Nanobody changes at the surface of a bacterial PIN domain nuclease

The target, a PIN domain nuclease from bacteria: MRLLLDTHALLWALFTPVLLSTSMRHSVLDSANDIQVSIASLWEVAIKQSIGKLTLERPLQMEVVDSGFTFLDITPEHCAAYADLPLDKQHRDPFDRMLAVQARLEGCRLVSKDAKLDRYGVMRIW

The starting binder, a nanobody of 119 residues: QVQLQESGGGLVQAGGSLRLSCAASGITLRYLDAAWYRQTPGKQRERIAIITQTGKTNYVDSVKGRFTISRDDAKNTMYLQMNSLIPEDTAVYYCNLIFPDADPDDQFWGRGTQVTVSS

Co-folded model of the target and the binder:
């Protein structure tokens, strides 16, 4: 299966796997799955690093490659579809909204603990 | 599997010092924010000190200048140095680990250690 990690699931898979569900911990290690990481998550982490909210020992992109995960680019079509997402006062995180768009358009299952993403019609797994 | 074990509590006279330790197992401290909370009977748990994954610290006013939070990521342990103790510091002290910017549901707590400051 194609599995798109949300940003927390990515960081947990790389650094604190105990925070993944048992099912997702197994799925991330299963070679039958294509584990994908969006450029949106790299950007969100870069923002956190730039404002002093997170440090990493190595560049995140190197950790992604070393784990056998693959990158998912943000395309013009993803950006266009983002504009059609409903605005919800309870969920406004632009990175999570982009991940939801990408999961739908690319046919990925979205790996996320955040059930609020279900409002975007994604196939969310946890 | 994740366990946080506090130690270093006990009875101490006012003006004295204690050093609390929190040893983590089943999880790697390096990527987590770490905090100390305290609780007196009948009151809500209060966060008194935090040290972020990046090493930044914050304290509540009642302990500033007297308490120092620190971390040793190589030993998977965090500490609270408590100096100039006063009877109001009497409480159960809890260590807390949380992934930065995570939901409260994604945090871990120790079992607590009693600190009693006699006058």
């Amino acid at each position: 299966m194609r599995l798109l990690l949300d940003t927390h699931a990515l960081l947990w898979a790389l650094f604190t796997p105990v925070l993944l569900s048992t099912s997702m911990r197994h799925s991330v290690l299963d070679s039958a799955n294509d584990i994908q990481v969006s450029i949106a998550s790299l950007w969100e982490v870069a923002i956190k690093q730039s404002i002093g909210k997170l440090t990493l020992e190595r560049p995140l992109q190197m950790e992604v490659v070393d784990s056998g995960f693959t990158f998912l680019d943000i395309t013009p079509e993803h950006c266009a579809a983002y504009a059609d997402l409903p605005l919800d006062k309870q969920h406004r995180d632009p990175f999570d909204r982009m991940l939801a768009v990408q999961a739908r358009l690319e046919g990925c299952r979205l790996v996320s603990k955040d059930a609020k993403l279900d409002r975007y019609g994604v196939m969310r797994i946890w | 599997q994740v366990q946080l074990q506090e130690s270093g509590g006990g009875l101490v006279q006012a003006g004295g010092s204690l050093r609390l330790s929190c040893a983590a197992s089943g999880i790697t401290l390096r990527y987590l924010d770490a905090a100390w909370y305290r609780q007196t009977p009948g009151k809500q748990r209060e966060r008194i000190a935090i040290i972020t994954q990046t090493g930044k610290t914050n304290y509540v006013d009642s302990v500033k200048g007297r308490f120092t939070i620190s971390r040793d990521d190589a030993k998977n342990t965090m500490y609270l140095q408590m100096n100039s103790l006063i009877p109001e510091d009497t409480a159960v002290y809890y260590c807390n680990l949380i992934f930065p910017d995570a939901d409260p549901d994604d945090q871990f707590w120790g079992r607590g250690t009693q600190v009693t400051v006699s006058s």

The site combines helical residues of the target (His8, Leu11, Trp12, Phe15, Val18, Leu19, Lys48 and Ile51) with loop residues (Thr16, the stretch from Gly52 to Glu57, and Lys113). The nanobody approaches it with its three binding loops, CDR1, CDR2 and CDR3, and with framework residue Val2. Numbering runs sequentially along each chain and follows no antibody scheme.

All complexes described here are computed models, so every binding outcome is a prediction, not a measurement. Each variant is made from the best design so far, initially the starting binder, and compared with it.

Variant 1. P100N+D105N+F108D, all in CDR3, comes out far behind in the prediction. In the starting binder, Phe108 rests against target Leu19, Pro100 grazes target His8, and Asp105 has no steady partner. The variant cannot be placed reliably on the target. Putting a charge beside a leucine and giving up proline's stiffness could both be costly, but their effects cannot be separated. The starting design stays.

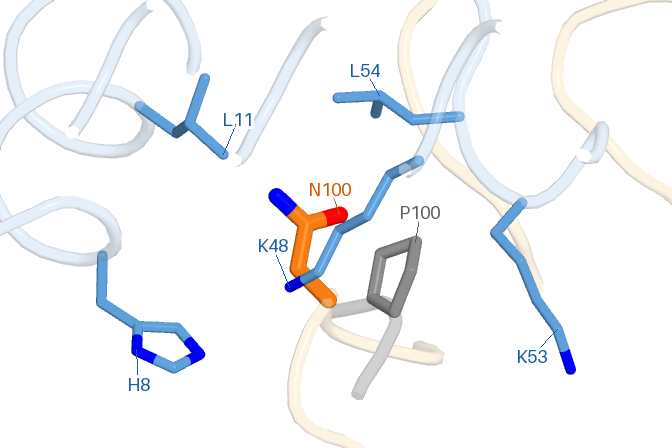
P100N near target His8, Leu11 and Lys48, with the old side chain in gray, the new one in orange and target residues in blue. Throughout, dashed lines are the polar contacts of just the one model drawn; the description keeps to bonds found in a majority of the models.

Variant 2. Y31V, in CDR1, falls far behind in the prediction and is dropped. The binder's Tyr31 lies against target Phe15 and Leu56, and with valine there the model finds no convincing arrangement of the complex. Valine is hydrophobic but short, which suggests that this patch needs the reach and broad face of the ring.

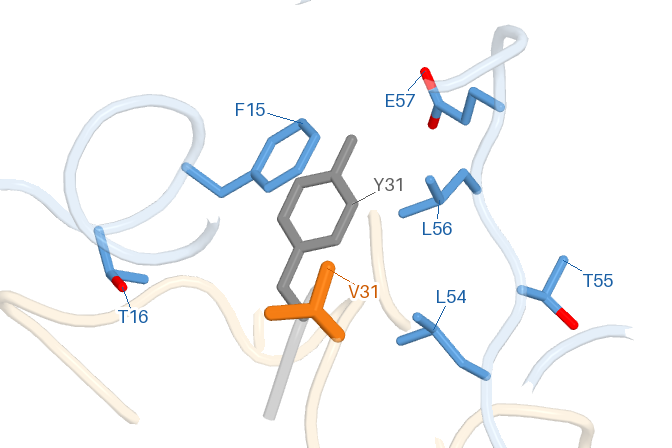
Y31V beside target Phe15, Thr55 and Leu56.

Variant 3. With D106Y in CDR3, the prediction puts the variant far behind. The binder's Asp106 sits against target Lys113 and forms a salt bridge, a pairing of opposite charges, with it. Tyrosine removes the charge and adds bulk, and no dependable binding geometry emerges. Either effect might be responsible, and the change is discarded.

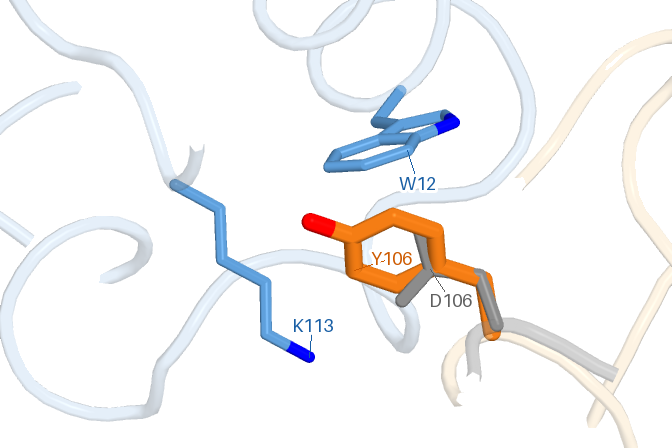
D106Y with target Trp12 and Lys113.

Variant 4. T54V+I98K+D106T comes out ahead in the prediction. In CDR2, the binder's Thr54 lay against target Lys53 and Leu54; valine, similar in shape but with a methyl in place of the hydroxyl, also contacts Gly52 and Thr55. In CDR3, Thr106 gives up the salt bridge and settles against target Trp12, while the binder's Asp105 takes over the pairing with Lys113. Binder position 98 has no steady contact before or after. Extra packing with the charge pair preserved may explain the gain, though no single change can be credited. Since Asp106 is replaceable here, bulk looks a plausible problem in variant 3. All three changes are carried forward.

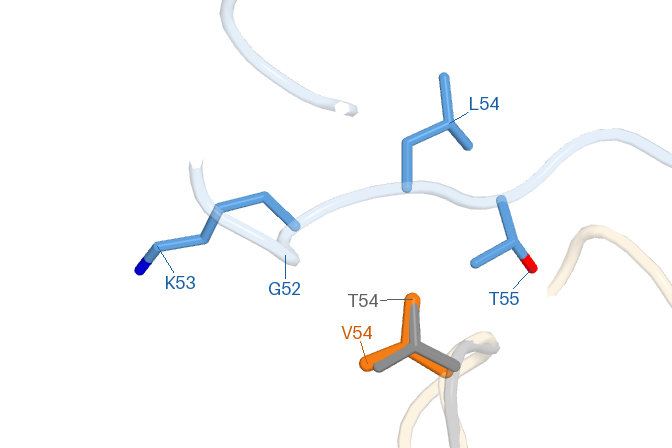
T54V against target Gly52, Lys53, Leu54 and Thr55.

Variant 5. R30Q+D101F+T106Y+F108Y lands far behind in the prediction. In the best design so far, Arg30 of CDR1 hydrogen-bonds to target Thr55 and pairs with Glu57, while Asp101 of CDR3 pairs with target Lys48. The variant neutralizes both binder charges, brings tyrosine back to position 106 beside target Trp12, and adds a hydroxyl to the ring that meets target Leu19. Its placement is uncertain, so the cause is unresolved, and none of the changes is kept.

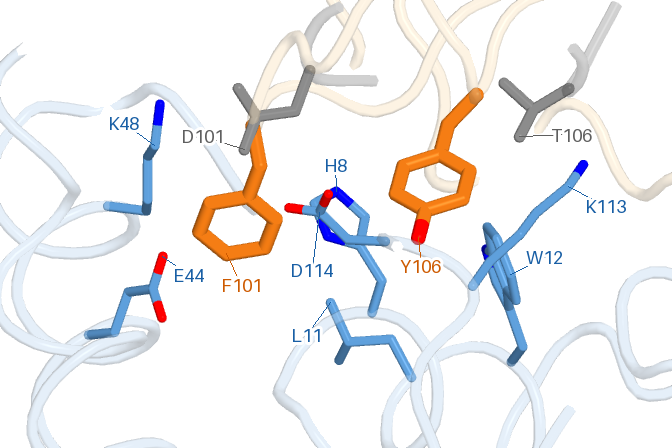
D101F and T106Y among target His8, Trp12, Lys48 and Lys113.

Variant 6. The prediction leaves D101G+D105E+T106D far behind as well. Glycine at binder position 101 cannot pair with target Lys48, glutamate lengthens the partner of target Lys113, and aspartate replaces the threonine lying on target Trp12. No reliable complex results. The starting design accommodates Asp106, so suspicion falls more on the other changes or on the combination. The variant is set aside.

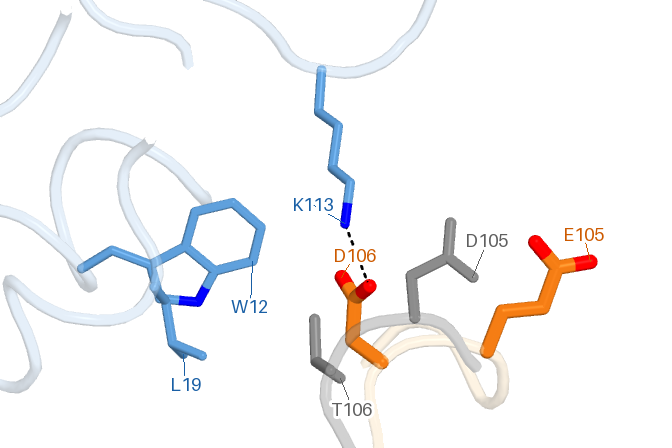
T106D and D105E near target Trp12, Leu19 and Lys113.

Variant 7. Y31R+Q53R+F99R+D105Q comes out far behind in the prediction and is discarded. The binder's Phe99, in CDR3, nestles among target His8, Leu11, Trp12 and Leu19, and its Gln53, in CDR2, hydrogen-bonds to target Thr55, backbone included. Arginine replaces both, along with the Tyr31 ring, while Gln105 lacks the charge that paired with target Lys113. The model cannot settle on a placement. Positive charges on largely hydrophobic patches are a likely burden.

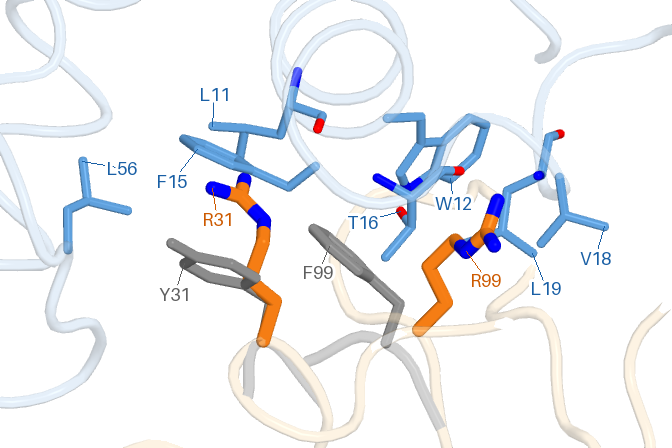
F99R and Y31R near target Leu11, Trp12, Phe15 and Leu56, with the variant superimposed on the earlier design's pose.

Variant 8. For I27Y+R30N+F99L+F108L, the predicted result is again far behind. Tyrosine enlarges the CDR1 residue touching target Val18, and asparagine has neither the length nor the charge that Arg30 offers target Glu57. The leucines keep binder positions 99 and 108 hydrophobic but lose the flat rings that meet at target Leu19. Shape may matter here, although without a trustworthy complex that remains a guess. Nothing is retained.

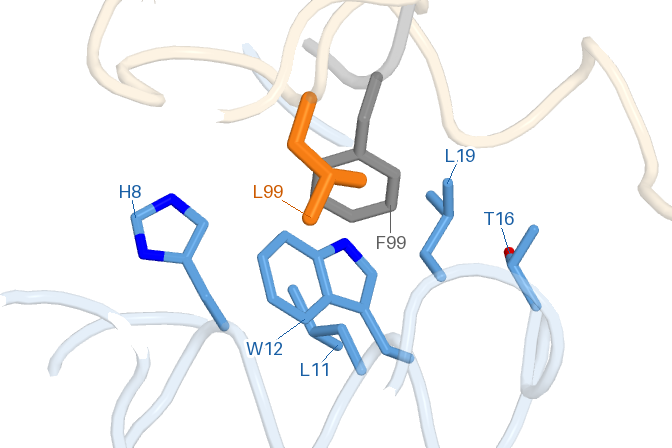
F99L among target His8, Leu11, Trp12 and Leu19.

Variant 9. K56R, in CDR2, comes out behind in the prediction. The binder's Lys56 has no steady contact, whereas arginine just brushes target Ile51 and Gly52. Meanwhile, the binder's Tyr31 loses its contact with target Leu56. The larger charged group may shift the binder enough to trade useful packing for a marginal touch. Lysine stays in the best design so far.

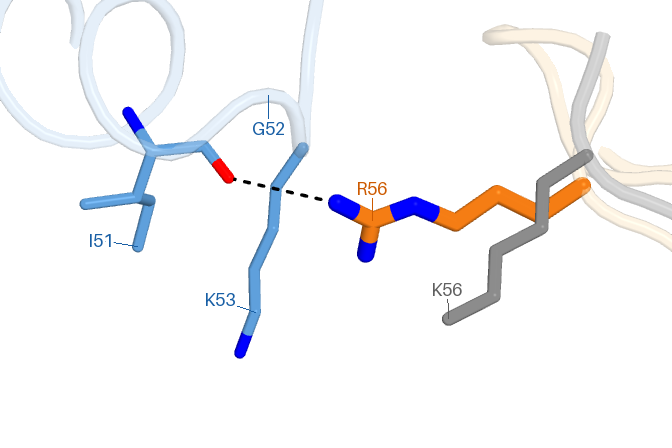
K56R beside target Ile51, Gly52 and Lys53.

Variant 10. T28N+Y31A+L32M, all in CDR1, trails far behind in the prediction and is not kept. The binder's Thr28 only skims target Phe15 and Thr16, and its Leu32 skims Thr16. Alanine at position 31 removes the ring lying on target Phe15 and Leu56, and the variant has no well-defined placement. Given variant 2, losing the ring could be explanation enough, so little is learned about the other positions.

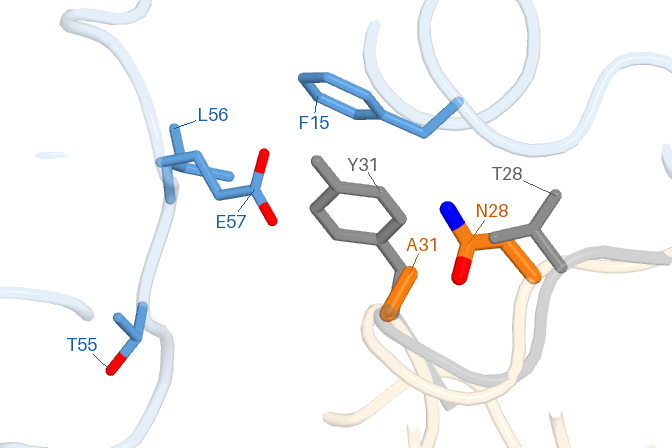
Y31A and T28N near target Phe15, Thr55, Leu56 and Glu57.

Variant 11. On its own, Y31D puts the binder far behind in the prediction, so tyrosine stays. Aspartate is short and charged, a poor match for target Phe15 and Leu56, and the model offers no credible complex. Since hydrophobic valine also fares badly, the simplest inference is that the missing ring matters, whatever the charge adds.

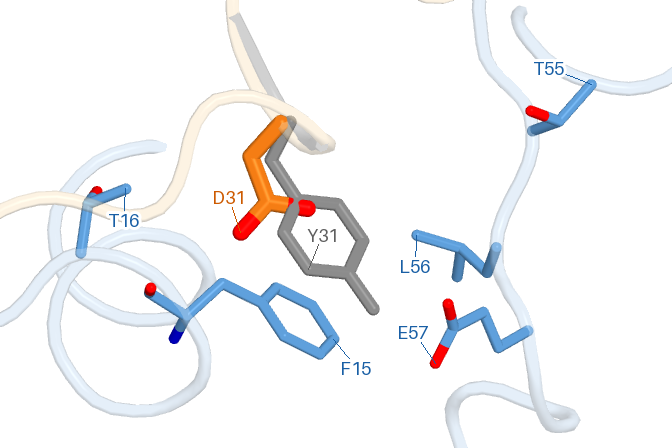
Y31D near target Phe15, Leu56 and Glu57, with the variant overlaid on the earlier design's pose.

Variant 12. R30K+Q53S+F99I+D105Q finishes far behind in the prediction and is dropped. Lysine keeps the binder's charge near target Glu57 but lacks arginine's broad hydrogen-bonding group, and serine has less reach toward target Thr55 than glutamine. Isoleucine replaces the ring beside target Trp12, and Gln105 cannot form a salt bridge with target Lys113. The placement is unreliable; several modest losses may be adding up.

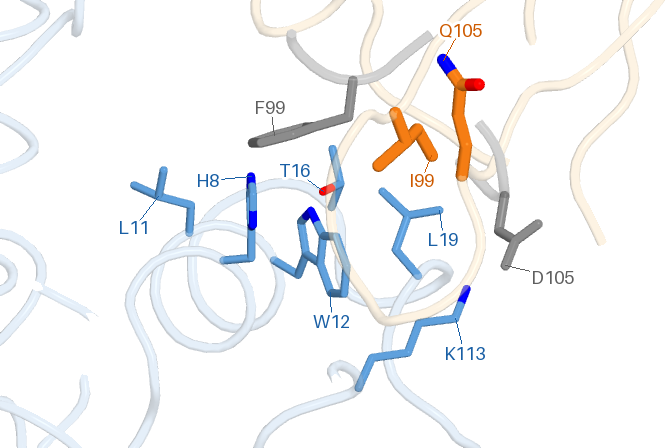
F99I and D105Q near target Leu11, Trp12, Leu19 and Lys113, with the variant laid over the earlier design's pose.

Variant 13. The prediction places I27V+D101N+D103E far behind. Valine trims the binder's side chain against target Val18, and glutamate extends a CDR3 residue that only grazes target Lys113. Asparagine keeps the shape of Asp101 but removes the charge facing target Lys48. The complex is poorly defined, which fits a role for that salt bridge without proving it. The best design so far is unchanged.

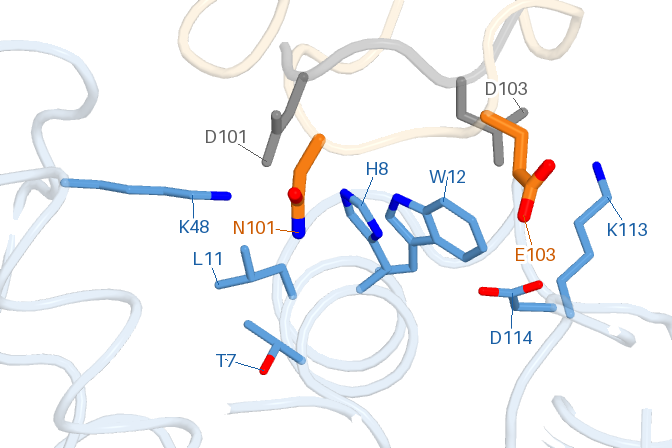
D101N and D103E near target His8, Lys48 and Lys113, with the variant superimposed on the earlier design's pose.

Variant 14. G26P+T28R+P100V+D105E comes out far behind in the prediction. Here the new contacts can be read. The binder's Pro26 grazes target Val18 as glycine did, Val100 meets target Leu54, and Ile27 gains target Thr16. Arg28 forms a salt bridge with target Glu57, but Arg30 loses its own, and Glu105 only brushes target Lys113 where aspartate paired with it. The added packing apparently fails to offset the disturbed charge pairs, or perhaps the altered loop shapes. These changes are discarded.

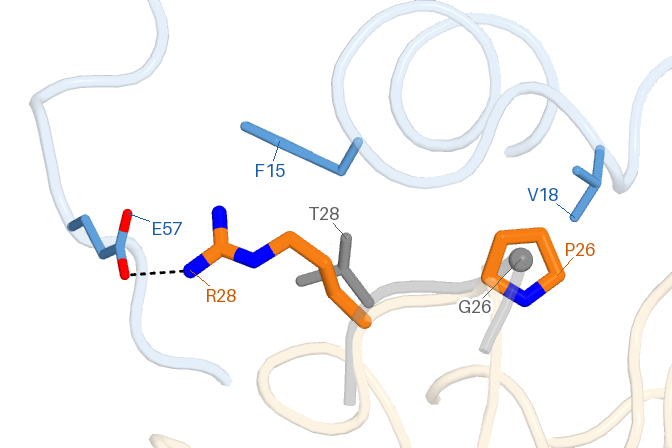
T28R and G26P with target Phe15, Val18 and Glu57.

Variant 15. Q53L+D101L+T106V ends up far behind in the prediction and is set aside. Each change makes a polar binder residue hydrophobic. Leucine side chains can neither hydrogen-bond to target Thr55 nor pair with target Lys48, while valine at least preserves the shape that rests on target Trp12. No convincing complex is found, plausibly because polar groups on the target lose their partners.

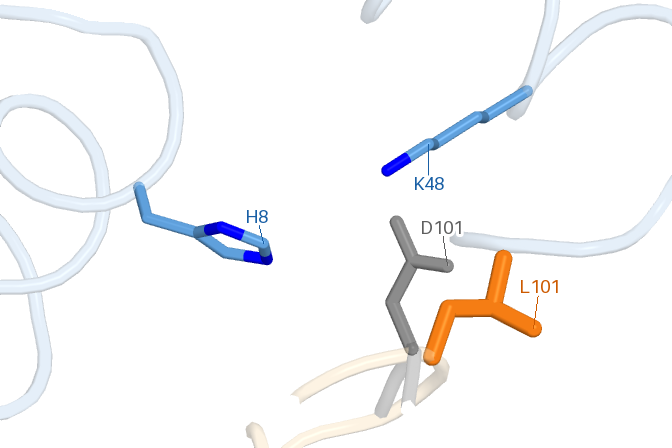
D101L near target His8 and Lys48, with the variant overlaid on the earlier design's pose.

Variant 16. G26W+K56R+A102S+D103G moves ahead in the prediction. In CDR3, Ser102 hydrogen-bonds to target His8, where alanine had no steady contact. The binder's Trp26 and Gly103 lose their predecessors' faint contacts with target Val18 and Lys113, and Arg56 again brushes target Ile51 and Gly52. Elsewhere, the binder's Ile27 gains target Thr16 and Phe108 gains target Val18. The new hydrogen bond is an appealing explanation, perhaps aided by glycine's flexibility, but it is not tested alone. K56R by itself came out behind, so it may simply be tolerated here. All four changes are carried forward.

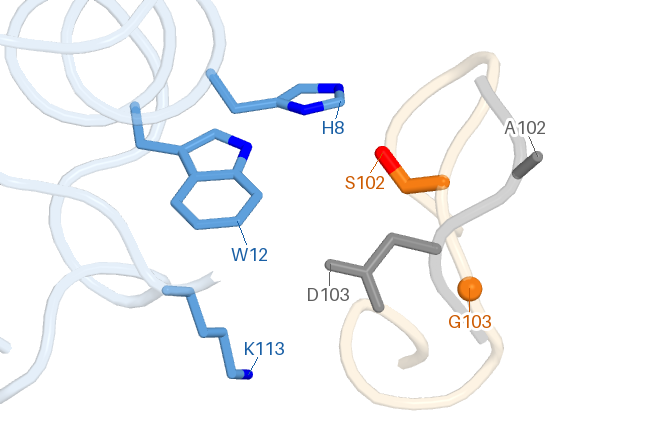
A102S and D103G near target His8, Trp12 and Lys113.

Variant 17. N58D, in CDR2, comes out ahead in the prediction and is kept. Neither asparagine nor aspartate at this binder position makes a steady contact with the target, so the contacts do not explain the gain.

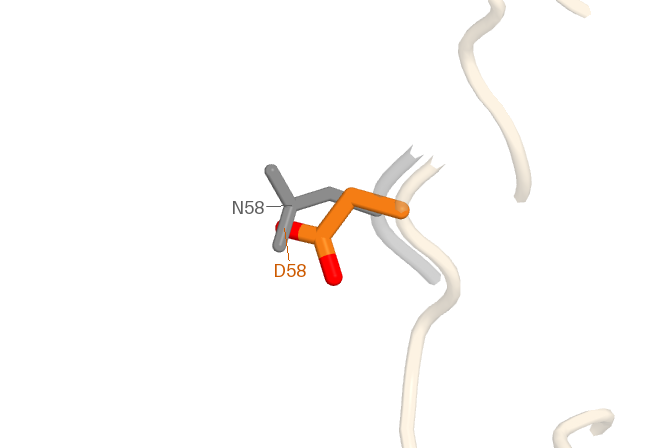
N58D, with no target residue close enough to be drawn.

The best design overall carries G26W+T54V+K56R+N58D+I98K+A102S+D103G+D106T. It comes out far ahead of the starting binder in the prediction, and its interface is modeled with confidence.

Its sequence is: QVQLQESGGGLVQAGGSLRLSCAASWITLRYLDAAWYRQTPGKQRERIAIITQVGRTDYVDSVKGRFTISRDDAKNTMYLQMNSLIPEDTAVYYCNLKFPDSGPDTQFWGRGTQVTVSS

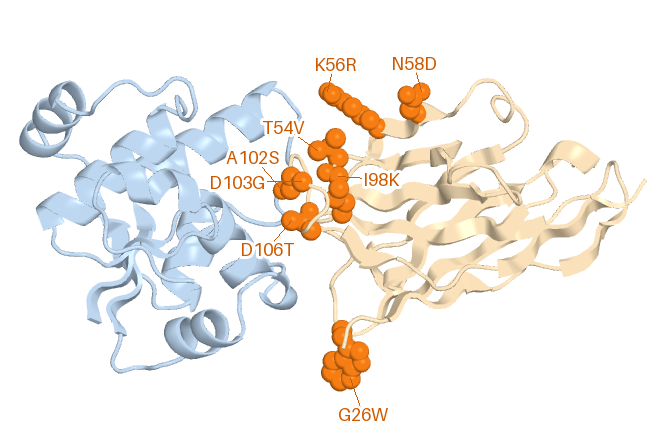
The whole final complex, with the target in pale blue, the binder in pale orange and side chains that differ from the start as orange spheres.

For this target, the predictions favor aromatic rings on the hydrophobic patches. The clearest case is the binder's Tyr31 against target Phe15 and Leu56. Phe99, among target His8, Leu11, Trp12 and Leu19, and Phe108, on Leu19, also look worth keeping, though they are only changed in combinations. The binder's Val2 and Ile27 cover target Val18, and compact side chains suit position 54 (valine against the target's Lys53 to Thr55) and position 106 (threonine against target Trp12 and Leu19).

Around this packing, the favored design supplies matched polar partners: Arg30 for target Thr55 and Glu57, Gln53 for Thr55, Asp101 for Lys48, Ser102 for His8 and Asp105 for Lys113. Their individual worth is uncertain, because none is changed alone. The predictions argue against small or charged replacements for the binder's Tyr31, against tyrosine at position 106, and against combinations that remove its interface rings or disturb its charge pairs, even when new contacts appear elsewhere.